Client: What is the target?

Consultant: It is a NUDIX domain-containing protein from Pseudomonas, possibly just one domain of it. The site combines a hydrophobic helix, an acidic helix, a glycine-rich strand and loops bearing aromatic and charged side chains.

Client: The target sequence is: MKLYFLENITSKIKSILGSPSLGVKAVIFNNKQQVLLIQHTYRVGWHLPGGGIIAGETPRGAVCREVLEETGLTISNPLLTSVLLNKWRYQHDYVLLYKVTDFLGFPEIQDHHEIENIGWFNLNRLPDGITSSTRSRISEILNGDNQNDHW

The starting minibinder is: GEEIEAAKAAINDENKELDALFLKYRRKHKRAREAGDEEAKDETFAIVLAVRQLRKEARAAGRKIGFNYKPPPVAPGYADLDDEELRARRR

A model of the two together, with the target as the first chain:
């Protein structure tokens, strides 16, 4: 198994990049009018928790798994609000966006290789480093607007 | 038994190798971004995301046999060498 690891990894990377991706993102609100955001070690800005769906996993299962793996929260009853396309040079990403208000636990960085920071932010004072896409998606969920289909 | 423990050890090793690969391409991406090399920036970012997906898959495989991989904290030794270089260049 280890003998072929590097060759297998390169092939797996090429396969991932050669296909459209399916991902999930969660907009998690607490009872203090705050939203949960994360900063990654590998990109600029504040983003929603989320990640790619694994083969054999439902999108609802994937969003629960990603939130647990990134933030330590156990979420319940995530509500799918939108399916969005994010087109860029190396991949077409399809994002399933979930609204979450039911969770247990306190946010804590679970993987310092990926996550630089995590925090609750007031909806009326979102951080300056939030991306415009993330700000827009949060606003759309709060207003019940589901006509947008691009990230 | 012994087969399950050997499988857990193999999955643990694979996760550690994917962590190292993730850090490698994270560093390459940061350097490309700082250099203004847009092609290298986009390419390395795509690889970072692909490796991130593989890390998630390896963890899921571990959970199926009762192994919950916890990435170790970034060790000050080797990771700090790269981070210290980058910090020294920040203004």
């Amino acid at each position: 198994m280890k003998l072929y690891f590097l060759e297998n990894i390169t092939s797996k990377i090429k396969s991932i990049l050669g296909s459209p991706s399916l991902g999930v993102k969660a907009v998690i609100f607490n009872n203090k009018q705050q939203v949960l955001l994360i900063q990654h070690t590998y990109r600029v800005g504040w983003h929603l928790p989320g990640g790619g769906i694994i083969a054999g996993e439902t999108p609802r299962g994937a969003v629960c798994r990603e939130v647990l793996e990134e933030t330590g929260l156990t979420i319940s009853n995530p509500l799918l609000t939108s399916v969005l396309l994010n087109k860029w040079r190396y991949q077409h990403d399809y994002v399933l966006l979930y609204k979450v208000t039911d969770f247990l636990g306190f946010p804590e960085i679970q993987d310092h290789h990926e996550i630089e920071n995590i925090g609750w932010f007031n909806l009326n004072r979102l951080p300056d480093g939030i991306t415009s896409s993330t700000r827009s998606r949060i606003s759309e969920i709060l207003n019940g607007d589901n006509q947008n289909d691009h990230w | 038994g012994e087969e399950i423990e050997a499988a857990k050890a193999a999955i643990n090793d694979e996760n550690k190798e994917l962590d190292a690969l993730f850090l490698k391409y994270r560093r390459k991406h940061k350097r490309a971004r700082e250099a203004g090399d847009e092609e290298a920036k986009d390419e390395t970012f795509a690889i970072v995301l692909a490796v991130r997906q593989l890390r998630k898959e390896a963890r899921a495989a571990g959970r199926k046999i009762g192994f919950n991989y916890k990435p170790p904290p970034v060790a000050p030794g080797y990771a700090d060498l790269d981070d210290e270089e980058l910090r020294a260049r920040r203004r």

Consultant: Every structure here is a computed model of the pair, and every outcome is a prediction drawn from those models, with nothing measured. Each step is compared with the baseline, the best design so far.

Client: The first step swaps binder glutamate 43 to tyrosine and leucine 54 to asparagine, both in the second helix.

Consultant: That is a large predicted loss. Glu43 originally rests against target Tyr90, and Leu54 against target Lys12 and Ile16. The variant cannot be placed reliably, so its contacts are unknown. A polar asparagine may suit that greasy patch poorly, but the swaps cannot be separated.

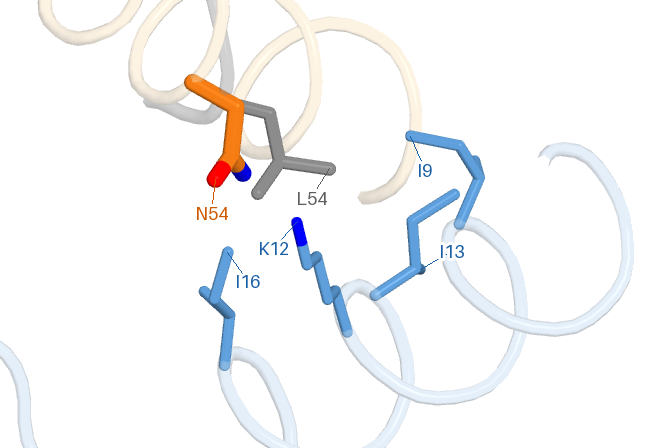
Leucine 54 to asparagine, laid onto the earlier pose near target Ile9, Lys12, Ile13 and Ile16, with the old side chain gray, the new one orange and target residues blue. Here and below, any dashes link polar atoms that lie close in one sampled model; the description keeps to bonds found in a majority of the models.

Client: What about glutamate 43 to aspartate, with leucine 49 to lysine?

Consultant: The pair comes out far behind in the prediction, again without a dependable pose. Aspartate shortens the side chain that meets target Tyr90, while lysine puts a charge where Leu49 lies against target Tyr42 and Trp88. Either could be costly.

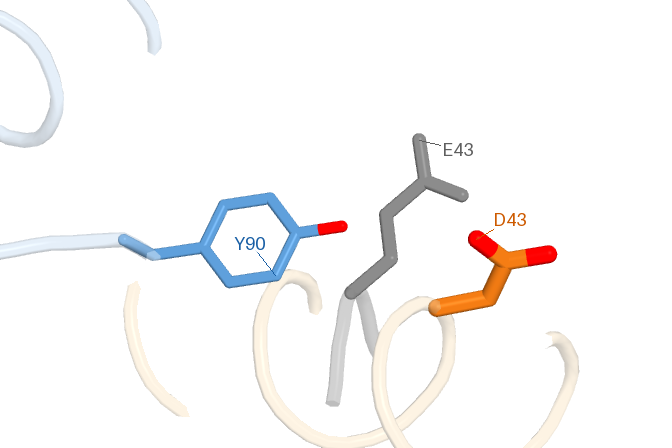
Glutamate 43 to aspartate, laid onto the earlier pose beside target Tyr90.

Client: And phenylalanine 67 to leucine?

Consultant: It ranks about level, so the starting design remains the baseline. Neither side chain at this binder loop position makes lasting contact with the target.

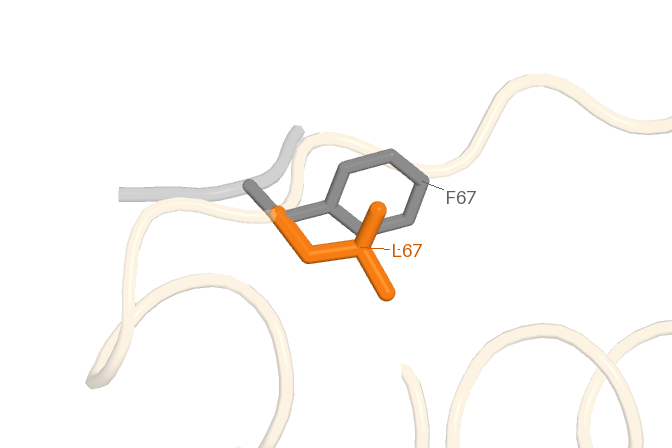
Phenylalanine 67 to leucine, with no target residue near enough to draw.

Client: How does glutamine 53 to methionine fare?

Consultant: It is computed to be strongly unfavorable. Gln53, in the second helix, lies against target Ile16 and Gly52 and hydrogen-bonds to the backbone of target Ile53. The variant has no trustworthy placement, but methionine lacks the amide, so I infer that the hydrogen bond matters.

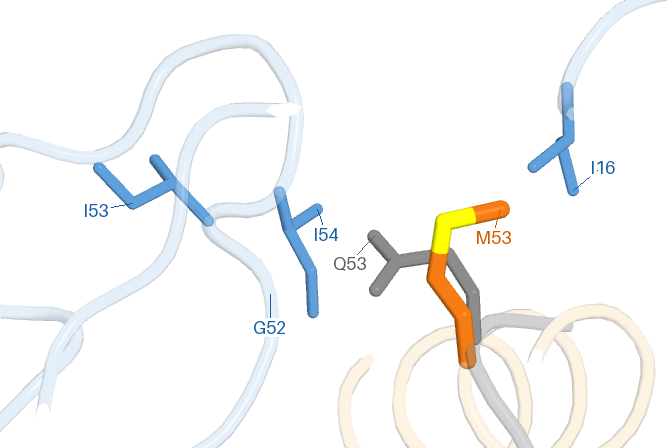
Glutamine 53 to methionine, laid onto the earlier pose near target Ile16, Gly52, Ile53 and Ile54.

Client: What of glutamate 43 to asparagine, alone?

Consultant: The design ranks far lower, and the model cannot settle on a pose. Changing the residue beside target Tyr90 is therefore enough for a large predicted loss. Tyrosine, aspartate and asparagine all give up glutamate's combination of reach and charge, though that single contact hardly explains so steep a drop.

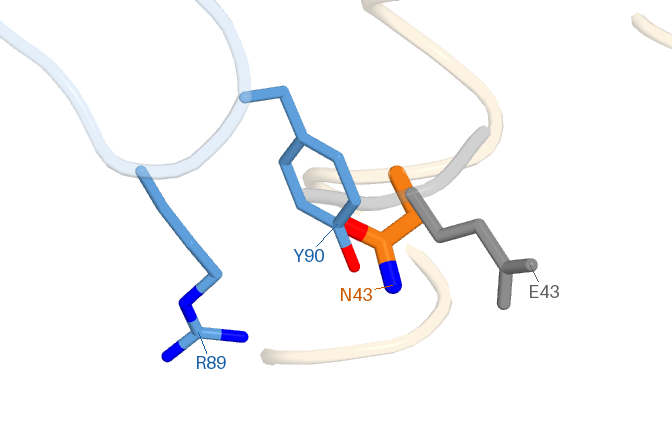
Glutamate 43 to asparagine, laid onto the earlier pose near target Arg89 and Tyr90.

Client: Next, isoleucine 47 to arginine with aspartate 83 to leucine.

Consultant: This is a predicted gain, and both swaps enter the baseline. Ile47, in the second helix, only grazes target Ile13, whereas Arg47 lies against target Leu17, plausibly using its long hydrocarbon stem. Binder Ala50 loses touch with Ile13. Position 83, in the third helix, stays off the interface, but neither swap can be credited alone.

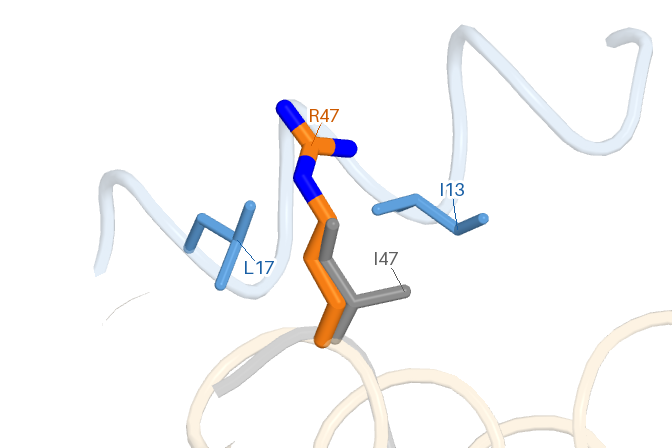
Isoleucine 47 to arginine, near target Ile13 and Leu17.

Client: And valine 48 to leucine?

Consultant: The prediction is essentially unchanged, so Val48 stays. Both hydrophobic side chains sit against target Tyr42 from the second helix. Binder Ala50 regains target Ile13, without apparent benefit.

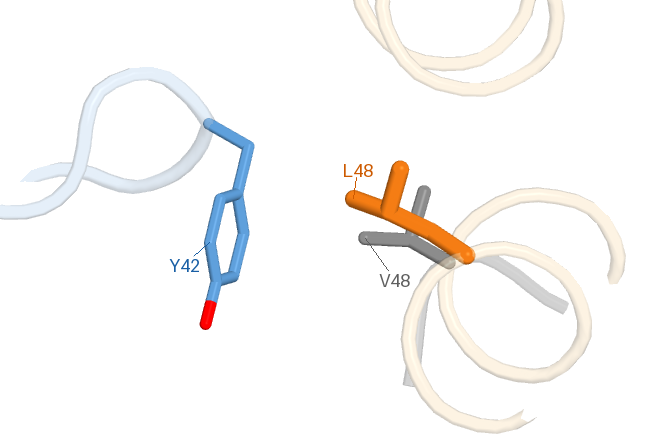
Valine 48 to leucine, beside target Tyr42.

Client: What about aspartate 19 to asparagine, with proline 72 to isoleucine?

Consultant: The modelled interface deteriorates. Position 19, in the first helix, keeps its contact with target His113. Pro72 also rests on His113, but Ile72 merely brushes target Gln110. The binder shifts: its Arg33 reaches target Val44, its Val74 leaves target His112 and His113, and its Asp42 loses a salt bridge to target Arg89. Proline's rigidity may hold the loop in place, though the lost charge at 19 could also contribute.

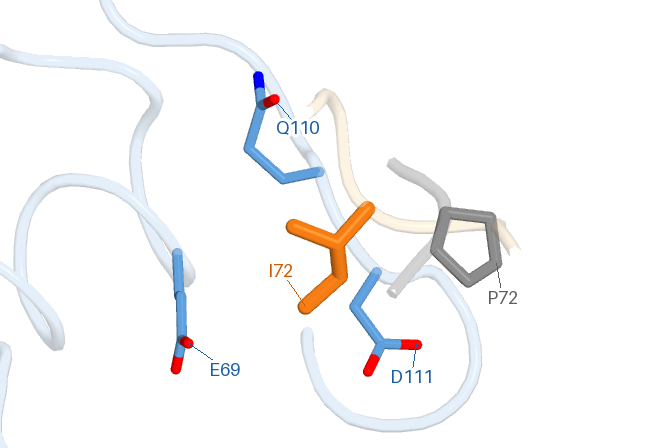
Proline 72 to isoleucine, with the old binder laid onto the new pose, near target Glu69, Gln110 and Asp111.

Client: How about asparagine 68 to glutamate?

Consultant: It comes out ahead in the prediction and joins the baseline. This loop position has no persistent target contact before or after. Binder Arg59 trades its salt bridge with target Asp111 for contact with target Glu69, but the contacts do not really explain the gain.

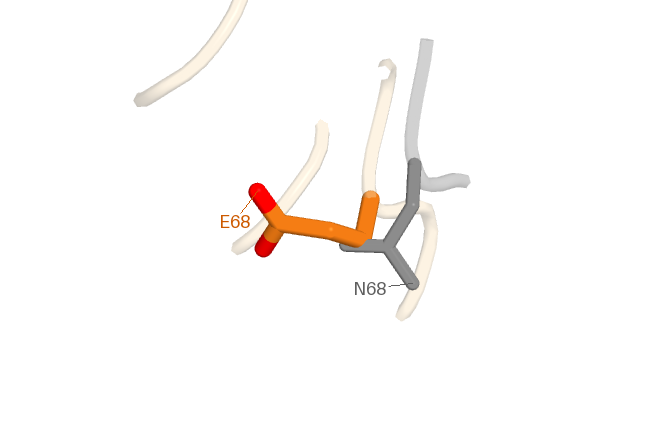
Asparagine 68 to glutamate, with no target residue within drawing range.

Client: And tyrosine 78 to tryptophan?

Consultant: That is computed to be about neutral, and Tyr78 stays. Neither ring engages the target consistently from the third helix.

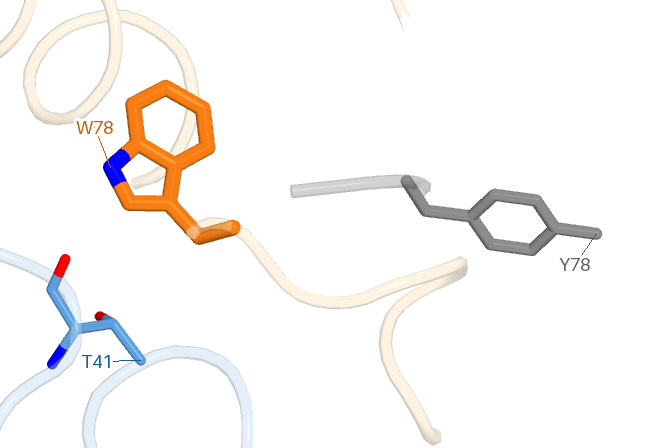
Tyrosine 78 to tryptophan, with the old binder laid onto the new pose, near target Thr41.

Client: Now arginine 33 to lysine, with proline 71 to serine.

Consultant: Together they rank lower. Position 33, in the first helix, has no stable target contact either way. Pro71 rests on target Asp111, while Ser71 only skims Asp111 and His113. Binder Arg55 and Pro72 both lose His113, binder Arg59 returns from target Glu69 to Asp111, and binder Lys56 nears the like-charged target Arg65. A looser loop is a plausible cause, though the serine is not tested alone.

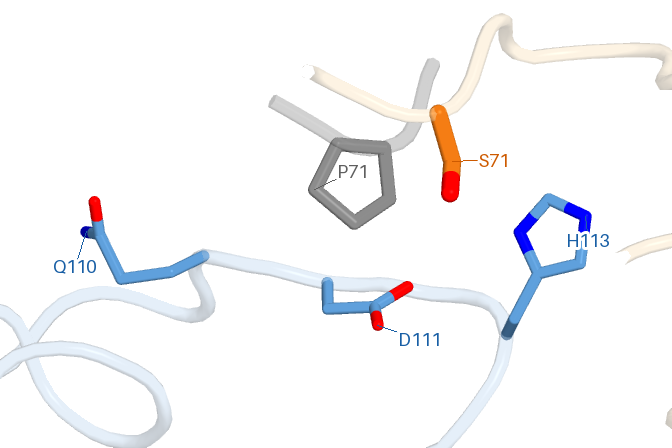
Proline 71 to serine, near target Gln110, Asp111 and His113.

Client: What about alanine 46 to tryptophan, with glutamine 53 to threonine?

Consultant: The combination is a predicted loss. Ala46 hardly reaches target Leu17, while Trp46 presses against Leu17 and Tyr90 and binder Asp42, Phe45 and Leu49 gain contacts with Tyr90. However, Phe45 loses target Trp88, and binder Arg47 loses Leu17. Thr53 keeps target Ile16 but gives up Gly52 and the hydrogen bond to Ile53. That fits the methionine result, although tryptophan's bulk may share the blame.

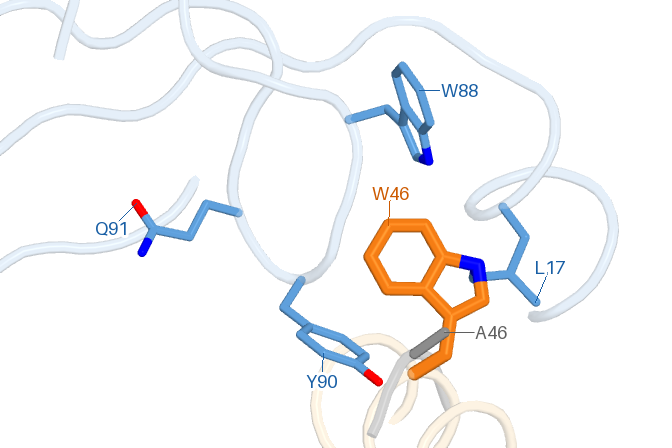
Alanine 46 to tryptophan, among target Leu17, Trp88, Tyr90 and Gln91.

Client: And glutamate 14 to isoleucine?

Consultant: It falls behind in the prediction. Glu14, in the first helix, touches target Leu6 and forms a salt bridge with target Lys12. Ile14 meets target Lys2 and Phe5 instead, and binder Arg47 loses target Leu17. The hydrophobic contact apparently cannot replace a polar partner here.

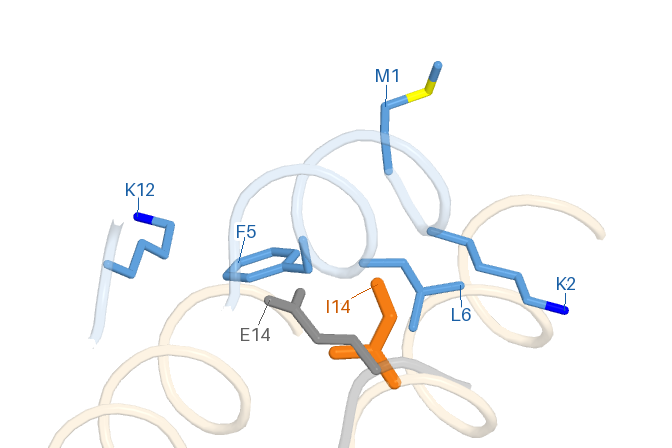
Glutamate 14 to isoleucine, near target Met1, Lys2, Phe5, Leu6 and Lys12.

Client: What of aspartate 42 to methionine, with arginine 59 to aspartate?

Consultant: The modelled interface deteriorates sharply, leaving no credible pose. In the baseline's second helix, Asp42 touches target Tyr90 and Arg59 touches target Glu69. An aspartate facing that acidic patch would probably be repelled, but the methionine's share is unknown.

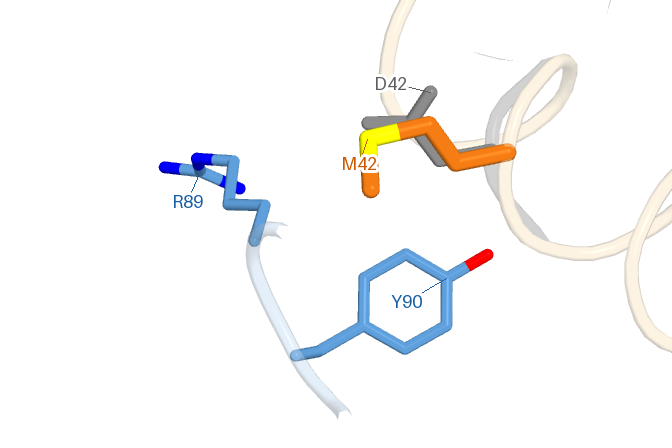
Aspartate 42 to methionine, laid onto the earlier pose near target Arg89 and Tyr90.

Client: And lysine 56 to arginine?

Consultant: The modelled interface improves, making this the new baseline. Arg56, in the second helix, keeps lysine's salt bridges to target Glu66, Glu69 and Glu114, despite lying near target Arg65. Binder Arg59 now forms salt bridges with Glu69 and Asp111, while binder Arg52 stops leaning on target Tyr42. Arginine's broad guanidinium group may fit this cluster of carboxylates better.

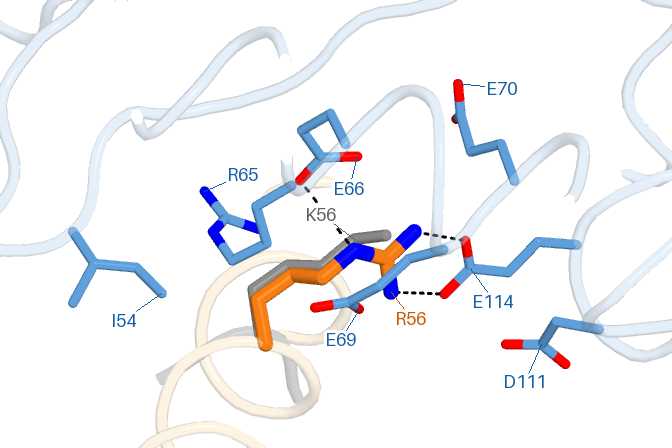
Lysine 56 to arginine, among target Ile54, Arg65, Glu66, Glu69, Glu70, Asp111 and Glu114.

Client: Which design is best overall?

Consultant: That last one, which ranks far higher than the start and has a confidently predicted interface. It carries isoleucine 47 to arginine, lysine 56 to arginine, asparagine 68 to glutamate and aspartate 83 to leucine.

Its sequence is: GEEIEAAKAAINDENKELDALFLKYRRKHKRAREAGDEEAKDETFARVLAVRQLRREARAAGRKIGFEYKPPPVAPGYADLDLEELRARRR

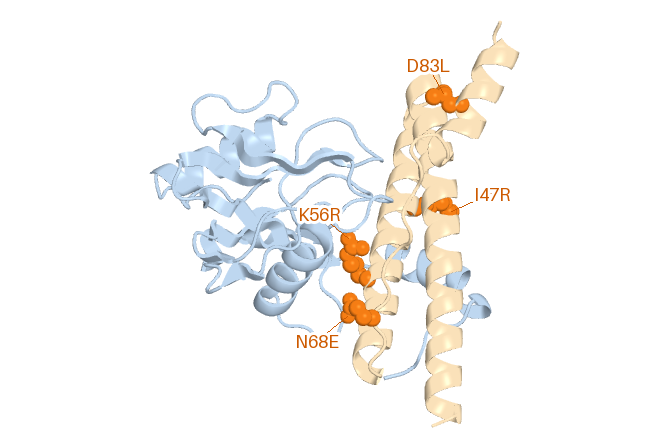
The whole final complex, target pale blue and binder pale orange, with side chains that differ from the start as orange spheres.

Client: So what does this target want from a binder?

Consultant: The predictions favor a helix that presents positive charge to the acidic patch. Binder Arg52, Arg55, Arg56, Arg59 and Arg63 collectively pair with target Glu66, Glu69, Glu70, Asp111 and Glu114. Beside them, Gln53 supplies an amide for the backbone of target Ile53.

They also favor nonpolar packing. Binder Phe22, Phe45, Val48 and Leu49 gather around target Tyr42, while Leu18, Ala50, Val51, Leu54 and probably the stem of Arg47 cover the target's hydrophobic helix. Binder Pro71 and Pro72 rest on target Asp111 and His113. Glutamate is preferred at binder positions 14, 43 and 68, though the last two make no steady contact in the final model.

The clearest things to avoid are losing the amide at 53 or replacing Glu14 or Glu43. Paired swaps argue more tentatively against an acid at 59, polar or charged residues at 49 and 54, bulk at 46, and removing either proline.